# A nanobody against a bacterial hemerythrin-like protein

A tyrosine with a glutamate for a neighbour was the most distinctive residue of this site, a mostly helical, acid-rich surface on a bacterial hemerythrin-like domain-containing protein.

Target sequence: MALKWKEQYSTGVWWQDKQHKELFDRLGMLLDALEHSRVREDISTLFEYLESYAIRHFSSEEASMERTGYSGRRAHSGEHRRFLQELAALKSEFEEAATLALIIKVQRQLAEWFVSHIGNMDKSLGAFLRAQEAKHEAVVNC

Starting nanobody: DVQLQESGGGLVQAGGSLRLSCAASGSTDRIVAMGWWRQAPGKEREFVARILTNGVTKLADSVKGRFTISIDSAENTLALQMNRLKPEDTAVYYCFALDSRRYWGQGTQVTVSS

All structures and outcomes were computed by a predictive model, not measured. Each candidate was made from, and compared with, the best design so far, called the template. Mutations were always in the nanobody, and numbering ran sequentially along each chain rather than by an antibody scheme.

## Val32→Leu/Lys58→Trp

The first candidate enlarged Val32 in CDR1 and made Lys58 in CDR2 aromatic. The starting design had no reliable placement on the target, so neither residue had known partners. Against the template, this variant lost on predicted affinity. It too lacked a dependable pose, leaving the cause open.

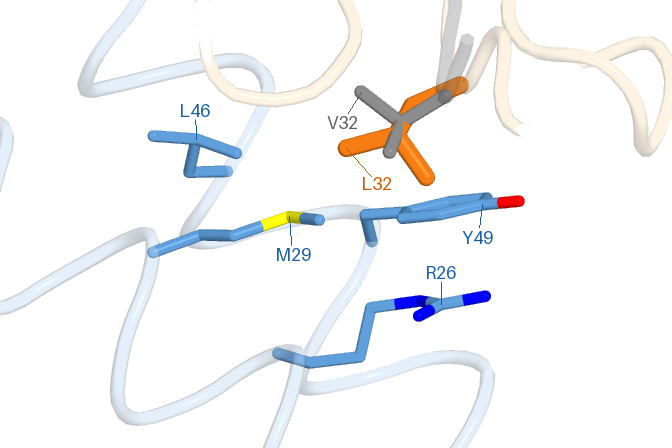
Val32→Leu near target Arg26, Met29, Leu46 and Tyr49, with the old side chain gray, the new one orange and target residues blue. Dashes in these pictures mark polar contacts in a single prediction; the discussion ignores those that don't recur across predictions.

## Leu98→Gly

This mutation removed the side chain of CDR3 Leu98, whose contacts were likewise unknown. It destabilized the modelled complex. No trustworthy pose emerged, though glycine generally sacrifices hydrophobic surface and loosens a loop.

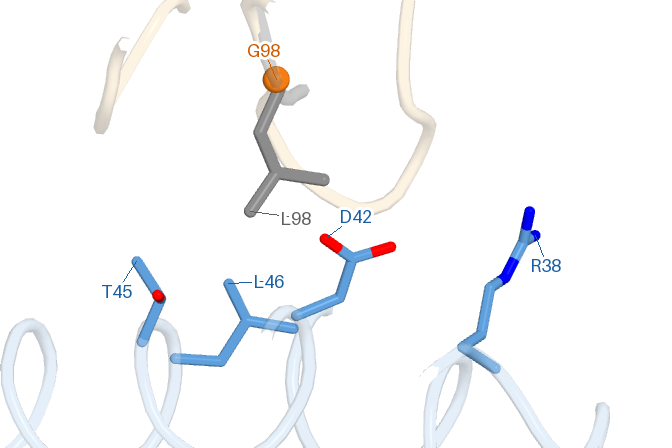
Leu98→Gly near target Arg38, Asp42, Thr45 and Leu46.

## Arg30→Phe

Arg30 in CDR1, also without assigned partners, traded its positive charge for an aromatic ring. The variant was predicted to be less able to bind. Its placement stayed uncertain, but losing a cation may have been unhelpful against an acidic surface.

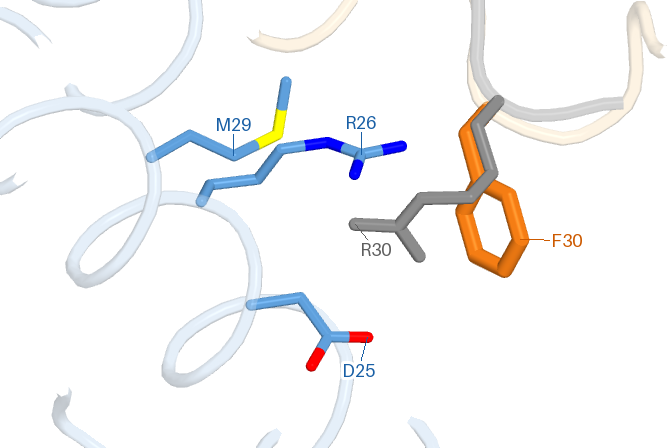
Arg30→Phe near target Asp25, Arg26 and Met29.

## Arg102→Lys

In CDR3, the still unplaced Arg102 became lysine, keeping its charge. This produced a predicted gain in binding, and the candidate became the template. A credible pose appeared, with Lys102 lying against target Asp42 and forming a salt bridge to it. Since arginine is also positive, lysine's smaller tip perhaps fitted better.

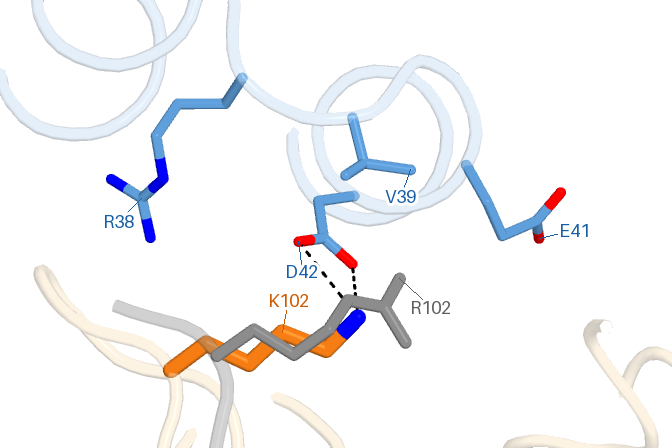
Arg102→Lys near target Arg38, Val39, Glu41 and Asp42.

## Leu52→Met/Leu98→Ile

Two leucines changed together: Leu52 in CDR2 had rested on target Glu48, and Leu98 on target Asp42, Thr45 and Leu46. The variant lost heavily on predicted affinity and could no longer be placed reliably. Both replacements were hydrophobic, suggesting that shape mattered at one position or both.

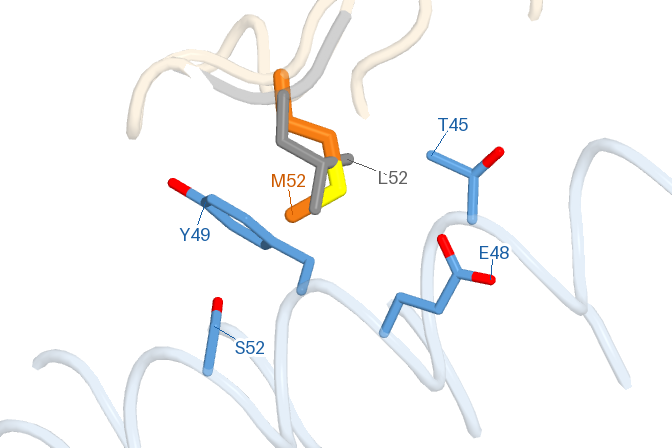
Leu52→Met near target Thr45, Glu48, Tyr49 and Ser52.

## Arg30→Tyr/Arg50→Thr

Arg30 had grazed target Asp25, Arg26 and Met29, while Arg50 in CDR2 had formed a salt bridge with target Glu48. Replacing both greatly destabilized the modelled complex, and the pose became uncertain. Threonine could not supply that salt bridge, a plausible cost, although the two mutations were not separated.

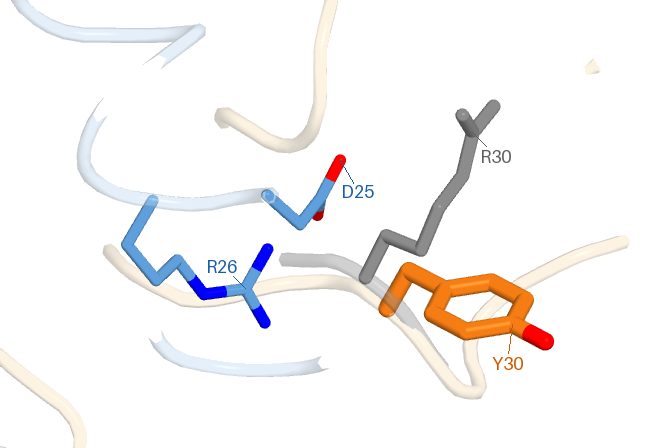
Arg30→Tyr near target Asp25 and Arg26, with the variant laid onto the earlier design's pose.

## Arg30→Val/Leu98→Gly

This candidate shortened Arg30, at the edge of the interface, and stripped Leu98 of the side chain that met target Asp42, Thr45 and Leu46. It was expected to be far less able to bind, and had no dependable pose. Both positions had already resisted single mutations, so either could have contributed.

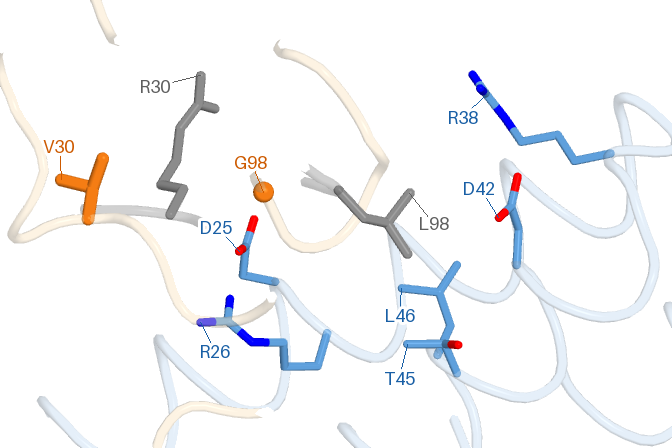
Arg30→Val/Leu98→Gly near target Asp25, Arg26, Asp42, Thr45 and Leu46.

## Val32→Ile/Ala33→Val

Both CDR1 residues grew: Val32 had leaned on target Arg26 and Tyr49, and Ala33 had just reached target Thr45. The pair produced a large predicted loss in binding, with no reliable placement. Crowding against the target or within the nanobody was one possible explanation.

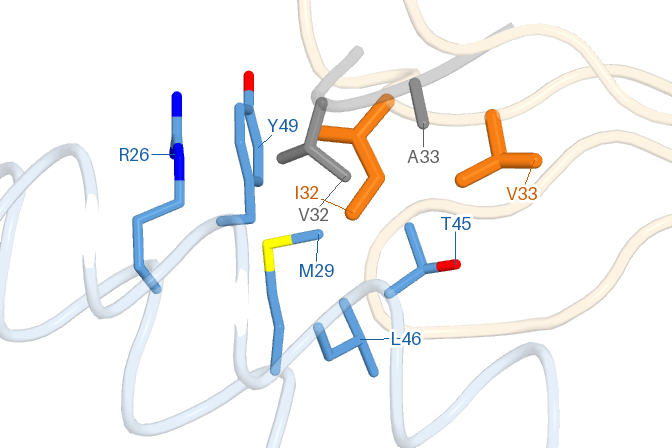
Val32→Ile/Ala33→Val near target Arg26, Met29, Thr45, Leu46 and Tyr49.

## Val32→Ala

Here Val32, in contact with target Arg26 and Tyr49, was trimmed to alanine. The variant roughly tied on predicted affinity, and the template stayed. Ala32 kept the contact with Tyr49 but not Arg26, suggesting that the latter was dispensable.

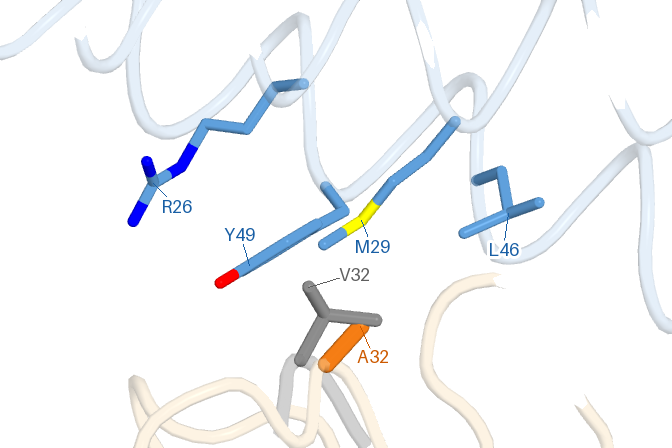
Val32→Ala near target Arg26, Met29, Leu46 and Tyr49.

## Leu52→Lys

Lysine replaced Leu52, which had rested on target Glu48. The mutation severely destabilized the modelled complex, leaving no credible pose. Despite the nearby acid, this position probably needed nonpolar packing more than a cation.

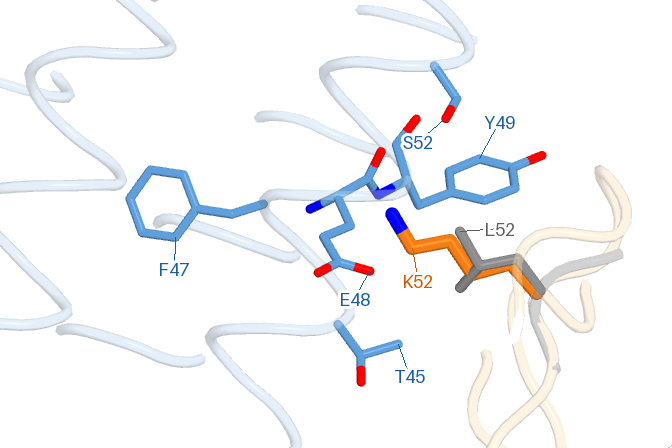
Leu52→Lys near target Thr45, Glu48, Tyr49 and Ser52, with the variant laid onto the earlier design's pose.

## Arg30→Asp

This mutation reversed the charge of Arg30, which had brushed target Asp25, Arg26 and Met29. The variant was predicted to be much less able to bind and could not be placed reliably. Repulsion from Asp25 was plausible, and every replacement tried here had removed a positive charge.

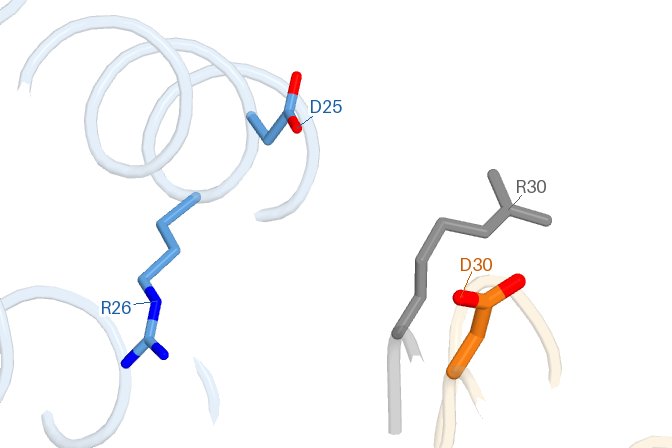
Arg30→Asp near target Asp25 and Arg26.

## Val32→Ala/Ser100→Arg

Val32, against target Arg26 and Tyr49, again became alanine, while arginine replaced CDR3 Ser100, which had made only a backbone hydrogen bond to target Arg38. The pair produced a predicted gain in binding, and both mutations entered the template.

Ala32 still touched Tyr49. Arg100 kept the Arg38 bond, lay across target Gly28 and Met29, and reached target Asp25 with both a salt bridge and a hydrogen bond to its backbone. Because Val32→Ala alone had been neutral, the gain probably came from this long, charged side chain.

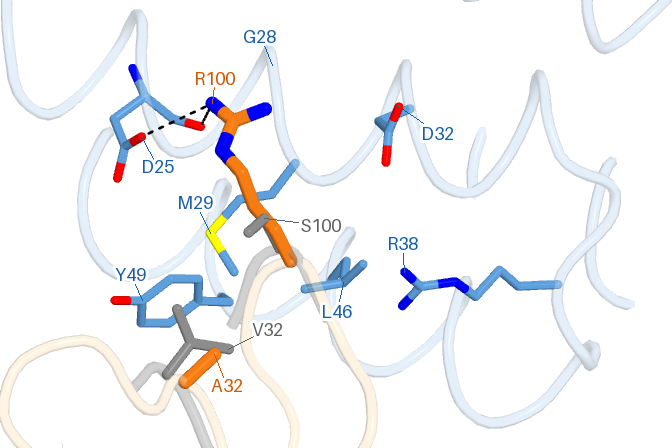
Val32→Ala/Ser100→Arg near target Asp25, Gly28, Met29, Asp32, Arg38 and Tyr49.

## Leu52→Ile

Leu52, resting on target Glu48, became its isomer isoleucine. The variant won on predicted affinity and became the template. Ile52 met target Thr45 and Tyr49 as well as Glu48, so branching closer to the backbone apparently suited this stretch of helix.

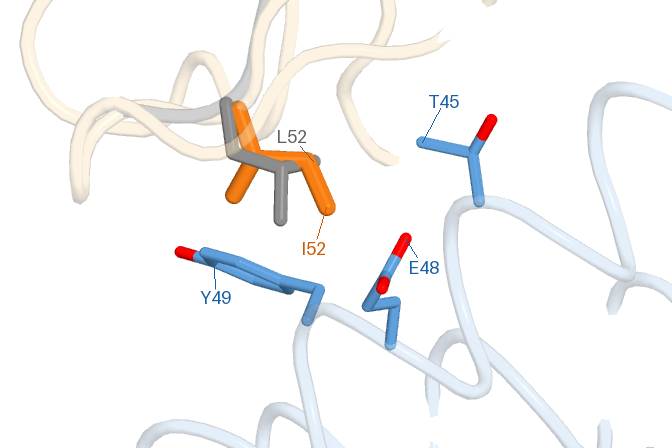
Leu52→Ile near target Thr45, Glu48 and Tyr49.

## Ile52→Leu/Asp99→Asn

Ile52, against target Thr45, Glu48 and Tyr49, reverted to leucine, and CDR3 Asp99, which had skimmed target Met29, lost its charge. The modelled complex was about as stable as before, and the template stayed. Leu52 contacted only Glu48, while Asn99 brushed target Arg38. Removing a negative charge may have offset the poorer packing, but the contacts did not settle this.

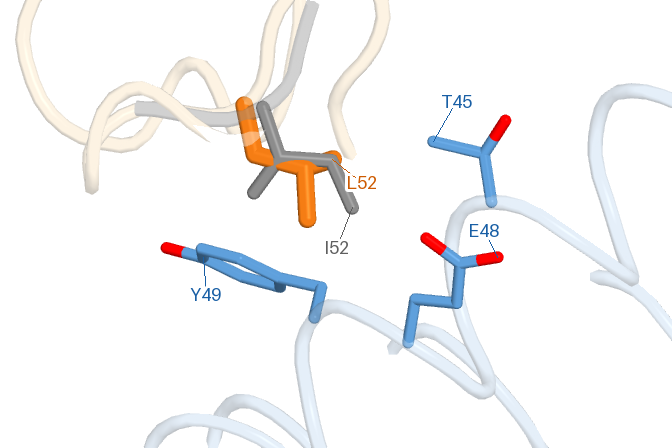
Ile52→Leu near target Thr45, Glu48 and Tyr49.

## Ala32→Thr

Threonine replaced Ala32, which had leaned on target Tyr49. The variant was predicted to be less able to bind. Thr32 still touched Tyr49, but Ile52 no longer did. Since the similarly sized valine had matched alanine earlier, the hydroxyl may have disturbed packing around the ring.

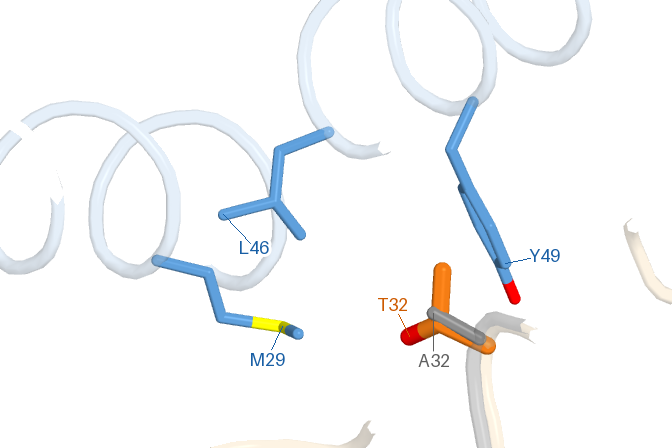
Ala32→Thr near target Met29, Leu46 and Tyr49.

## Asn54→Asp/Asp99→Ser

Asn54 in CDR2, at the fringe of target Ser52, gained a negative charge, while Asp99, skimming target Met29, lost one. Together they produced a predicted gain in binding and were carried forward. Asp54 lay against Ser52 and hydrogen-bonded to it, whereas Ser99 only brushed target Met29 and Arg38. A carboxylate is a good acceptor for a hydroxyl, but either mutation could have contributed.

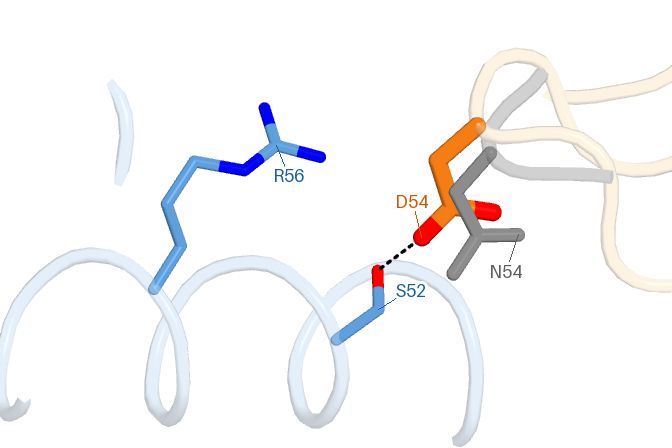
Asn54→Asp near target Ser52 and Arg56.

## Lys102→Ile

Isoleucine replaced Lys102, the salt-bridge partner of target Asp42. The variant lost heavily on predicted affinity. Ile102 made only glancing contact with target Arg38 and Asp42, so losing the charge pair and its packing was the likely cause.

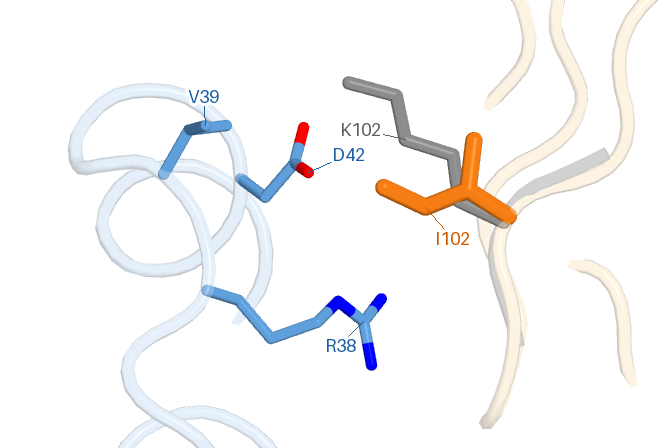
Lys102→Ile near target Arg38, Val39 and Asp42.

## What the target wanted

The best design carried Val32→Ala, Leu52→Ile, Asn54→Asp, Asp99→Ser, Ser100→Arg and Arg102→Lys. It was predicted to bind far better than the start, with moderate confidence in its interface.

Final nanobody: DVQLQESGGGLVQAGGSLRLSCAASGSTDRIAAMGWWRQAPGKEREFVARIITDGVTKLADSVKGRFTISIDSAENTLALQMNRLKPEDTAVYYCFALSRRKYWGQGTQVTVSS

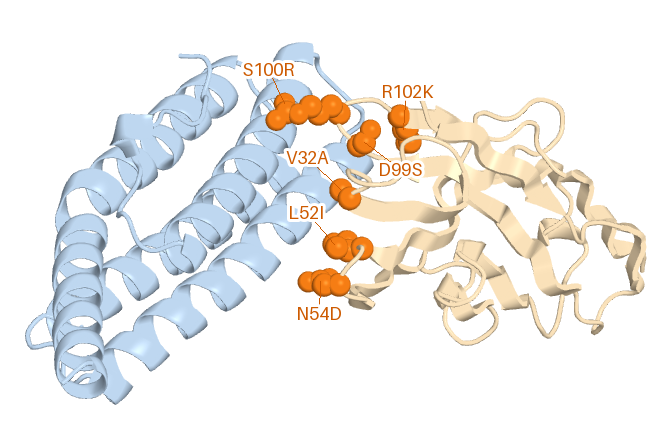
The final complex, with the target pale blue, the nanobody pale orange and side chains that differ from the start as orange spheres.

The predictions favored positive side chains facing the target's acids. In the final model, Arg30 paired with target Glu22 and Asp25, Arg100 with Asp25 and Asp32, Arg50 with Glu48, Lys58 with Glu41, and Lys102 with Asp42. At 102, lysine was preferred to arginine.

Between these charges, they favored well-fitting nonpolar residues: alanine or valine at 32 against target Tyr49, isoleucine at 52 across Thr45, Glu48 and Tyr49, and leucine at 98 on Asp42, Thr45 and Leu46. Framework Trp37 and Phe47, never varied, rested on target Glu41. Asp54 supplied a hydrogen bond to target Ser52, though its benefit was not separated from that of Ser99.

The changes to avoid, on these predictions, were losing the positive charge at 30 or 102, lysine at 52, glycine at 98, and threonine at 32. Larger residues at 32 and 33, and replacements of Arg50 or Lys58, also fared poorly, but were tested only in combinations.